# Exploring a nanobody's interface with a fish immunoglobulin domain protein

The starting design was a 125-residue nanobody modelled against an immunoglobulin subtype domain-containing protein from Cyprininae, the carp subfamily.

Target sequence: MVSIDSTILIMMKDELSVCFSSDEISVKVGEELKLDVLLTNTKKVVHQNKISKEWTVVWKRRGGVRSDRLIVRDGNLTINEFKARDAGTYRVLDFDDEILITMTVTGERSSVDV

Starting nanobody: QVQLQESGGGLVQPGGSLRLSCAASGFTISSYTMGWFRQAPGKEREFVAASNSFRGSTNYADSVKGRFTISTDNAKNTVYLQMNSLNSGDTAVYYCAAAHRYLAYEDDEKYYAYWGQGTQVTVSS

A model of the two together, with the target as the first chain:
């Protein structure tokens, strides 16, 4: 399993003030990914494909799911069977289209992958 | 290198209390969901408690609610489990573990990336 990393601002050593983690998530291909990222003020979630760099809306509040890859289950954004095409950057946006969360999801394969 | 080191286990009488500690190195606990799991002899490892840094919330297994309290000290990069009113069903090896703060699997050990070696808690009269 690939480790989840944190991002820390080097010039500031106070973790409480400026500590930011790297929001990189690794998930095994074929496994379920369930994310607790839908806040009360979340309007939509967008995904950028790693190869095409195209942004698409994959979930909207009150607009239904815009992707065949994602559902909301028990209040969590869920991919039932993670595939390589699900990898990439996800952004959770509020009703003013401001970014609430940015995370990068990578697909984990066998130990021979690099 | 990422490490989680539990301490504070031991032998205790029924009704007694123990406080477990889990010191983390190689990562910052405030950026993760920190959890406690336990495994009794001959049983599957089970969820005990979790502290979710993203939600600022805690979750407990039903069997320990009201008796156990998870807490964190970010300055010491340490997670605690205060165990009160212990009974024989609490006898187990207790493990500290860490998961990404956005994952919705607080009670599923499969999604915890980092694990400690465990500390034995034995409740006997």
């Amino acid at each position: 399993m690939v480790s989840i990393d944190s991002t820390i601002l080097i010039m500031m050593k106070d973790e409480l003030s400026v500590c930011f983690s790297s929001d990189e998530i690794s998930v095994k291909v074929g496994e379920e990914l369930k994310l607790d990222v839908l806040l009360t003020n979340t309007k939509k979630v967008v995904h950028q494909n790693k190869i095409s760099k195209e942004w698409t809306v994959v979930w909207k509040r009150r607009g239904g799911v815009r992707s065949d890859r994602l559902i909301v289950r028990d209040g969590n954004l869920t991919i039932n069977e993670f595939k390589a095409r699900d990898a990439g950057t996800y952004r959770v946006l509020d009703f003013d289209d401001e970014i609430l969360i940015t995370m990068t999801v990578t697909g984990e394969r066998s130990s021979v992958d690099v | 290198q990422v490490q989680l080191q539990e301490s504070g286990g031991g032998l205790v009488q029924p009704g007694g209390s123990l406080r477990l500690s889990c010191a983390a190195s190689g990562f910052t606990i405030s950026s993760y969901t920190m959890g406690w799991f336990r495994q009794a002899p001959g049983k599957e490892r089970e969820f005990v408690a979790a502290s979710n840094s993203f939600r600022g919330s805690t979750n407990y297994a039903d069997s320990v609610k009201g008796r156990f309290t998870i807490s964190t000290d970010n300055a010491k990069n340490t997670v605690y489990l205060q165990m009160n009113s212990l009974n024989s069903g609490d006898t187990a090896v207790y493990y500290c573990a860490a998961a990404h703060r956005y994952l919705a699997y607080e009670d599923d050990e499969k999604y915890y990336a980092y694990w400690g070696q465990g500390t034995q808690v034995t409740v006997s009269s």

The nanobody sat mainly on its CDR3 loop, where Tyr102 and Ala104 formed backbone-to-backbone hydrogen bonds with target Asp36 and Lys34, respectively. The Tyr102 ring lay on a hydrophobic patch of target Val37, Ile101 and Met103. Around this core, binder Arg55, Arg101 and Lys110 formed salt bridges with target Asp36, Asp23 and Glu31, in that order.

All structures and outcomes here came from computation, and no affinity was measured. Each mutant was compared with its parent, the best design up to that point. Numbering is sequential along each chain and follows no antibody scheme.

## F54I

Predicted affinity was lower with F54I. In CDR2, Phe54 had rested against target Leu39 and Ile101, whereas the mutant could not be placed reliably. Isoleucine is also hydrophobic, so the reach or flat face of the ring may have mattered.

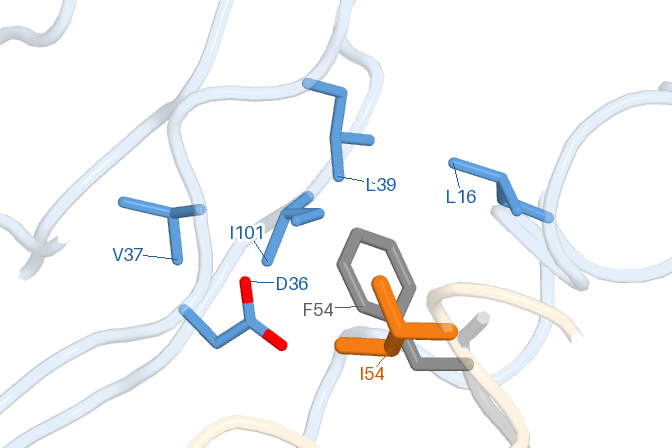
F54I near target Asp36, Leu39 and Ile101, with the old side chain in gray, the new one in orange and target residues in blue. These views use one predicted model apiece and draw its polar contacts as dashes; only those that persist from model to model count as bonds in the text.

## Y105H

Y105H brought a large predicted gain and became the parent. At this CDR3 position, histidine kept tyrosine's hydrogen bond to the target Lys34 backbone but traded a hydrogen bond to target Glu32 for packing against it. Binder Leu103 also gained contact with target Ile25, and binder Tyr111 with target Glu32, suggesting that the smaller ring let the loop settle more closely.

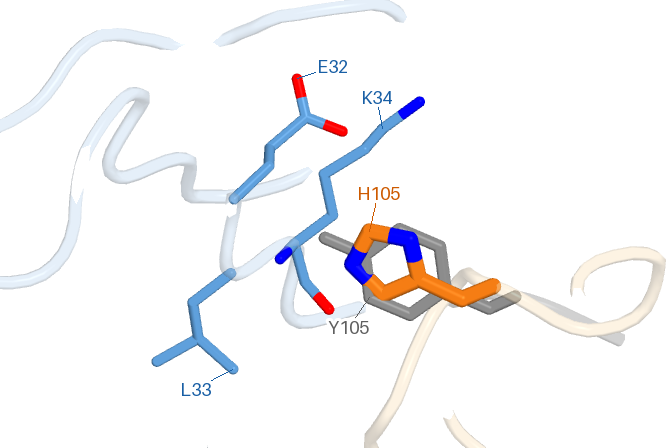
Y105H beside target Glu32, Leu33 and Lys34.

## Y111L

The Y111L mutant came out far behind in the prediction. Tyr111, late in CDR3, had leaned on target Glu32 and hydrogen-bonded to its backbone. Leucine offers neither the ring nor the hydroxyl, and with no dependable model of the mutant, the two losses could not be separated.

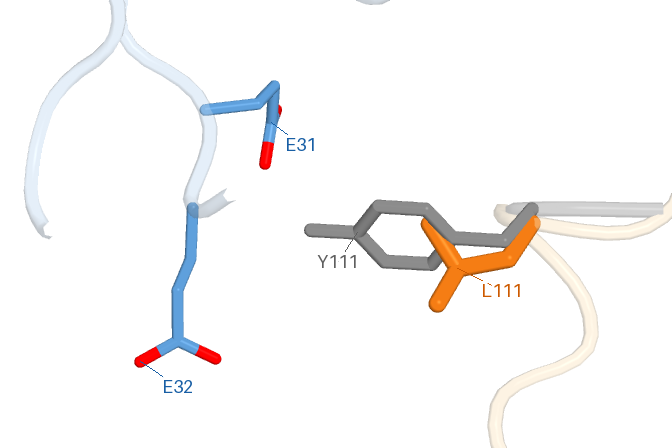
Y111L laid onto the parent's pose, near target Glu31 and Glu32.

## H100R

H100R was far inferior by the score. His100 in CDR3 had lain against target Asp23 and Ile25, and the arginine mutant found no convincing orientation. A positive charge might seem suited to a nearby aspartate, but the long side chain may not have fitted.

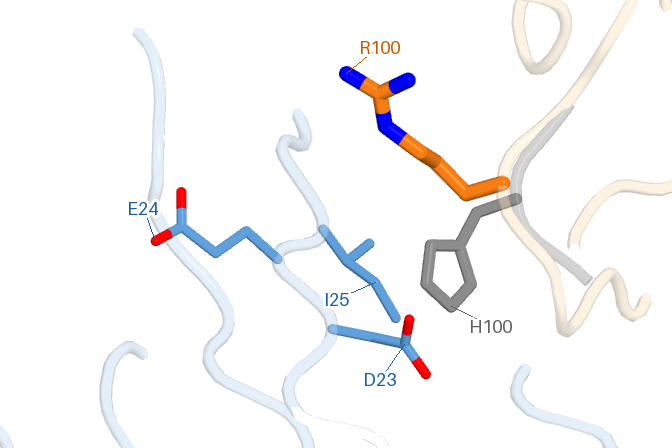
H100R overlaid on the parent's pose, beside target Asp23, Glu24 and Ile25.

## Y102F

Predicted affinity was higher with Y102F, which was carried forward alongside Y105H. Removing the hydroxyl cost a hydrogen bond to target Asp23, yet the ring still touched target Asp23, Ile25, Val37, Ile101 and Met103, and the backbone bond to target Asp36 survived. In such largely nonpolar surroundings, the hydroxyl's bond may not have repaid the cost of shedding water.

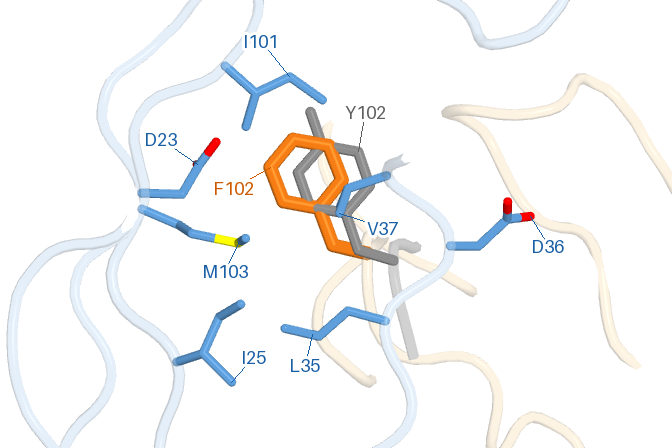
Y102F among target Asp23, Ile25, Val37, Ile101 and Met103.

## H100N

H100N left the prediction about level, so the parent stayed. Asparagine kept the contact with target Ile25 and hydrogen-bonded to target Asp23, where histidine had simply packed. Either modestly sized polar residue appeared to suit this spot.

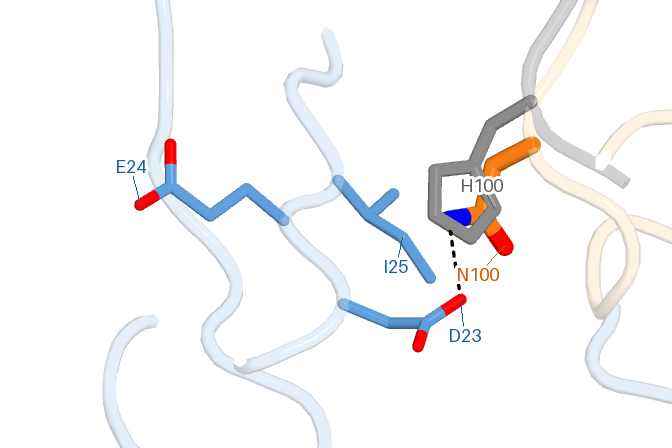
H100N next to target Asp23, Glu24 and Ile25.

## F54I on the Y102F+Y105H parent

This time F54I caused a large predicted loss. In this parent, binder Phe54 lay against target Lys13, and isoleucine again left the complex without a trustworthy model. The preference for phenylalanine therefore held even though its modelled partner had changed.

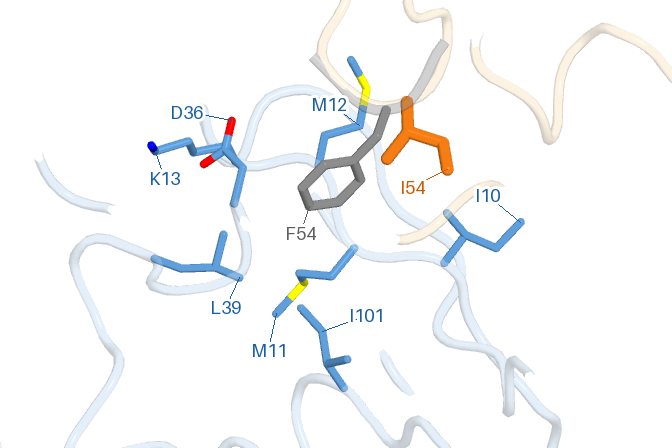
F54I laid onto the parent's pose, near target Lys13, Asp36 and Leu39.

## I29L+F54R+H105F

Together, I29L+F54R+H105F fell far behind in the prediction. Ile29 in CDR1 had made no consistent contact, while binder Phe54 had touched target Lys13 and binder His105 had engaged target Glu32 and Lys34. The mutant's placement was uncertain, and no single replacement could be blamed from this result.

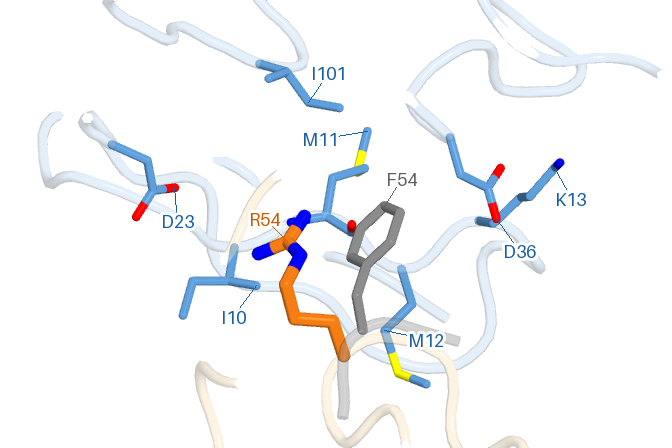
F54R from the triple mutant, overlaid on the parent's pose near target Lys13, Asp36 and Ile101.

## R101G

Predicted affinity was much lower with R101G. The replacement removed the CDR3 side chain that had formed a salt bridge with target Asp23, and no reliable complex emerged. Glycine may also have loosened the backbone just ahead of binder Phe102.

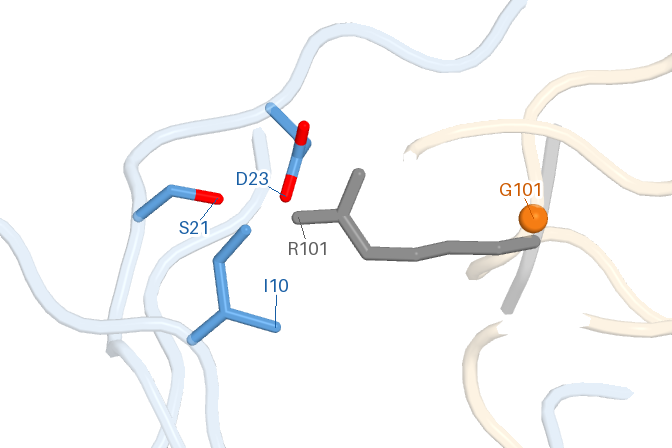
R101G set on the parent's pose, with target Ile10, Ser21 and Asp23.

## R55S

R55S proved far inferior by the score. Arg55 in CDR2 had pressed against target Asp36 and formed a salt bridge with it. Serine only grazed that residue, and the nanobody shifted, suggesting that arginine's length and charge had helped hold the orientation.

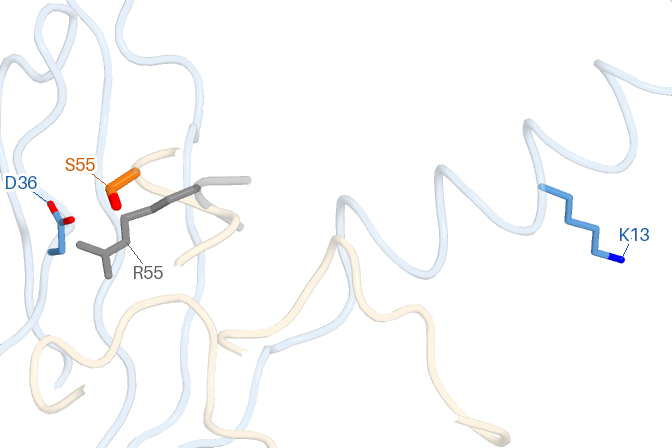
R55S with target Lys13 and Asp36.

## L103I

A large predicted loss followed L103I. Leu103, in the middle of CDR3, had rested on target Ile25, but its isomer yielded no credible binding arrangement. Isoleucine branches closer to the backbone, which may have disturbed the hydrogen-bonded residues on either side.

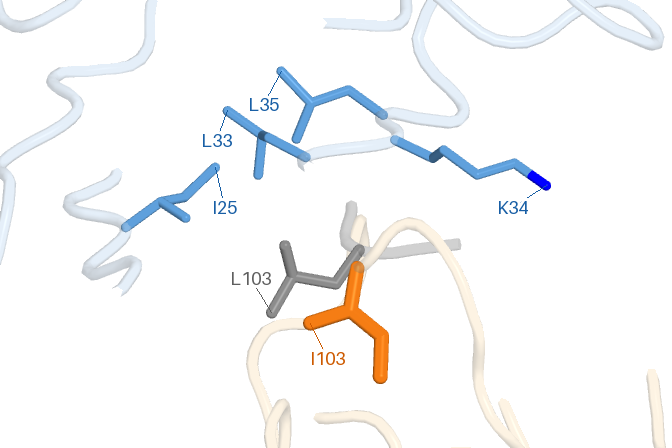
L103I laid onto the parent's pose, near target Ile25, Leu33 and Leu35.

## L103M

L103M also came out far behind in the prediction. Methionine kept the contact with target Ile25 and reached target Leu33, while binder His100 gained a hydrogen bond to target Asp23. These added contacts did not explain the loss. Taken with L103I, the result suggested a need for leucine's particular shape.

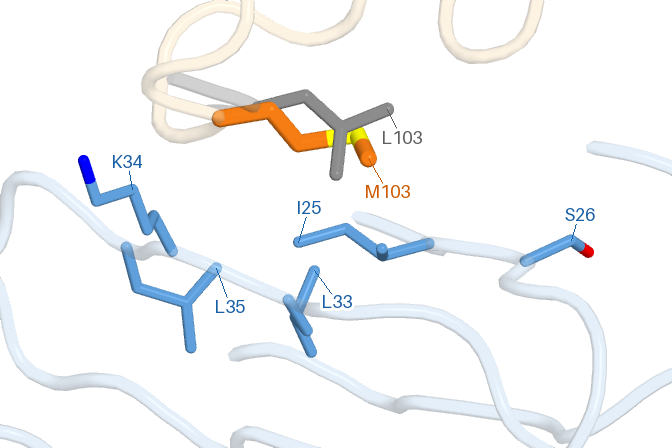
L103M beside target Ile25, Leu33 and Leu35.

## A104P

With A104P, predicted affinity dropped steeply. Binder Ala104 had touched target Lys34 and paired with its backbone, whereas the mutant could not be positioned with confidence. Proline lacks an amide hydrogen and restricts the chain's geometry, and either feature could have spoiled that pairing.

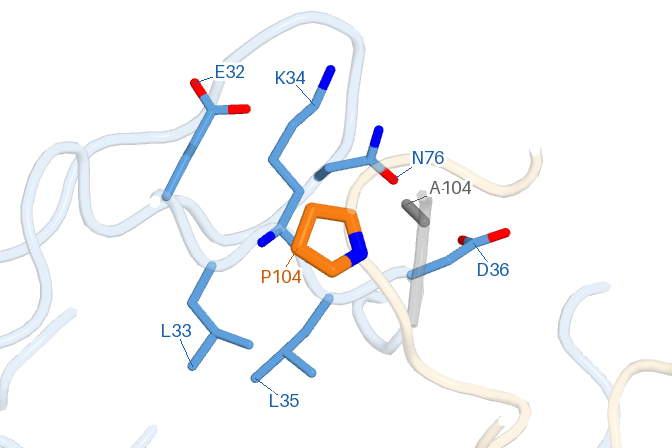
A104P overlaid on the parent's pose, near target Lys34, Asp36 and Asn76.

## H100I+R101F+L103Y

The H100I+R101F+L103Y mutant was far inferior by the score. The original CDR3 residues had covered target Asp23 and Ile25, and their replacements gave no dependable model. Losing the arginine's salt bridge and enlarging the leucine were plausible causes, but their shares were unknown.

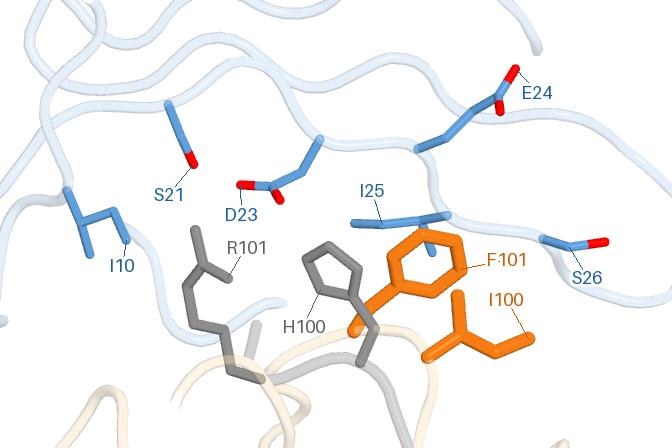
H100I and R101F set on the parent's pose, near target Ser21, Asp23 and Ile25.

## S31R+N52R+H100N

S31R+N52R+H100N came out far ahead in the prediction, and all three replacements joined the parent. Neither binder Ser31 nor Asn52 had made steady contact. Now Arg52 in CDR2 lay against target Asp36 in a salt bridge, while Arg31 in CDR1 just brushed target Ser21 and Asp23. Binder Asn100 hydrogen-bonded to target Asp23, and binder Phe54 gained contact with target Asp36.

Because H100N alone had been neutral, the arginines probably contributed, perhaps by complementing the acidic surface. Neither was tested alone, so the credit belonged to the combination.

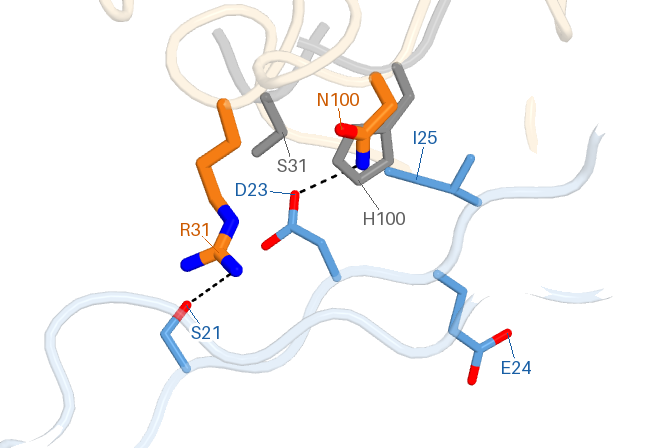
S31R and H100N with target Ser21, Asp23, Glu24 and Ile25.

## F54R

F54R lowered predicted affinity. Binder Phe54 had touched target Asp36 and Leu39. Arginine gave up the leucine contact for a salt bridge to Asp36 and a hydrogen bond to its backbone. Binder His105 gained contact with target Leu33, but binder Arg52 lost its packing against target Asp36. With binder Arg52 and Arg55 already there, more charge was probably worth less than the aromatic ring.

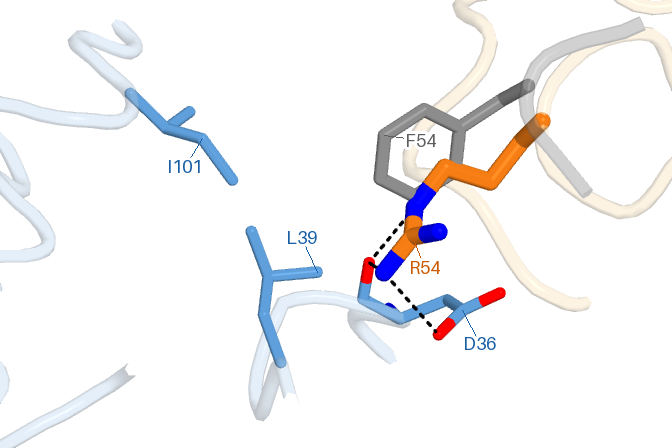
F54R beside target Asp36, Leu39 and Ile101.

## H105F

On its own, H105F produced a large predicted loss. Phenylalanine lay across target Glu32, Leu33 and Lys34 but could not make histidine's hydrogen bond to the Lys34 backbone. Binder Tyr111 also lost its packing against target Glu32. The larger, nonpolar ring seemed a poor match for this polar stretch.

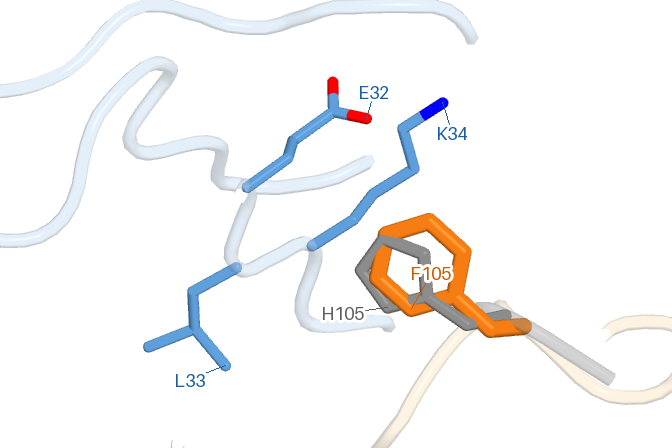
H105F alongside target Glu32, Leu33 and Lys34.

## S57T

S57T was roughly even with the parent by the score and was not kept. Neither serine nor threonine at this CDR2 position touched the target consistently, so the added methyl group presumably had little to act on.

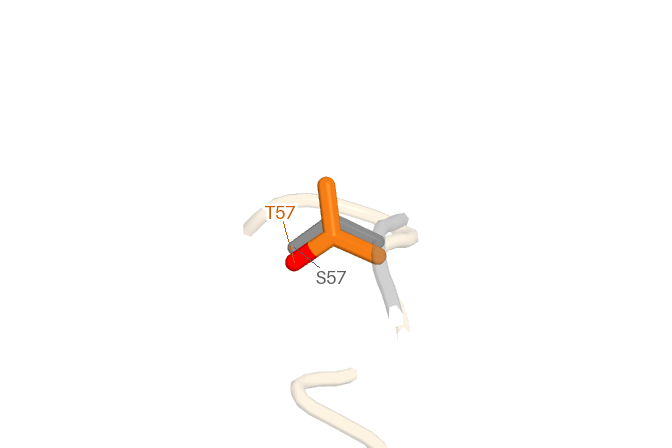
S57T, with no target residue close enough to be drawn.

## H105Y

Reverting to tyrosine with H105Y gave much lower predicted affinity. Tyrosine regained its hydrogen bond to target Glu32, but the bond to the target Lys34 backbone disappeared, as did binder Phe54's contact with target Asp36. Tyrosine had made that backbone bond in the starting design and still trailed histidine, so compact size probably mattered as well as hydrogen bonding.

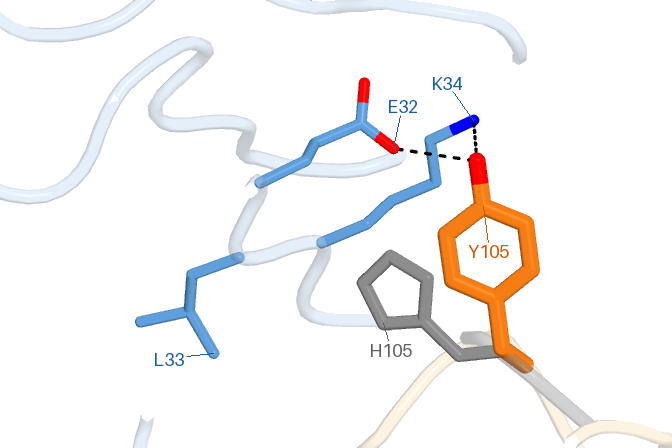
H105Y next to target Glu32, Leu33 and Lys34.

## The final design and what this target wants

The best design carried S31R+N52R+H100N+Y102F+Y105H. It was far superior to the start by the score, and its interface was modelled with confidence.

Final nanobody: QVQLQESGGGLVQPGGSLRLSCAASGFTISRYTMGWFRQAPGKEREFVAASRSFRGSTNYADSVKGRFTISTDNAKNTVYLQMNSLNSGDTAVYYCAAANRFLAHEDDEKYYAYWGQGTQVTVSS

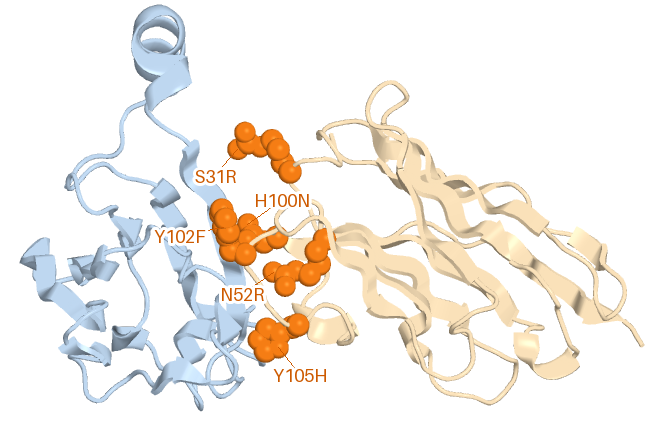
The whole final complex, with the target in pale blue, the binder in pale orange and side chains that differ from the start as orange spheres.

The predictions favored a CDR3 that paired its backbone with target Lys34 and Asp36 and carried closely fitted side chains. On the binder, that meant Phe102 for the hydrophobic patch, Leu103 against target Ile25, and Ala104 for backbone pairing. Beside target Glu32, it meant the binder's compact, polar His105 and its aromatic, hydrogen-bonding Tyr111.

Around that core, the predictions favored positive charge facing the target's acids: binder Arg101 at target Asp23, and binder Arg55 at target Asp36. Binder Arg52 and Arg31 were supported only as part of a combination. Binder position 54 did best with phenylalanine, and position 100 accepted histidine or asparagine.

The changes to avoid, by the same predictions, were removing the binder's salt bridges at 55 or 101, placing arginine at 54 or 100, and swapping the rings at 54 or 111 for aliphatic side chains. Proline at 104, larger rings at 105 and even conservative replacements at 103 also fared poorly. Extra contacts or charge alone did not ensure a predicted gain.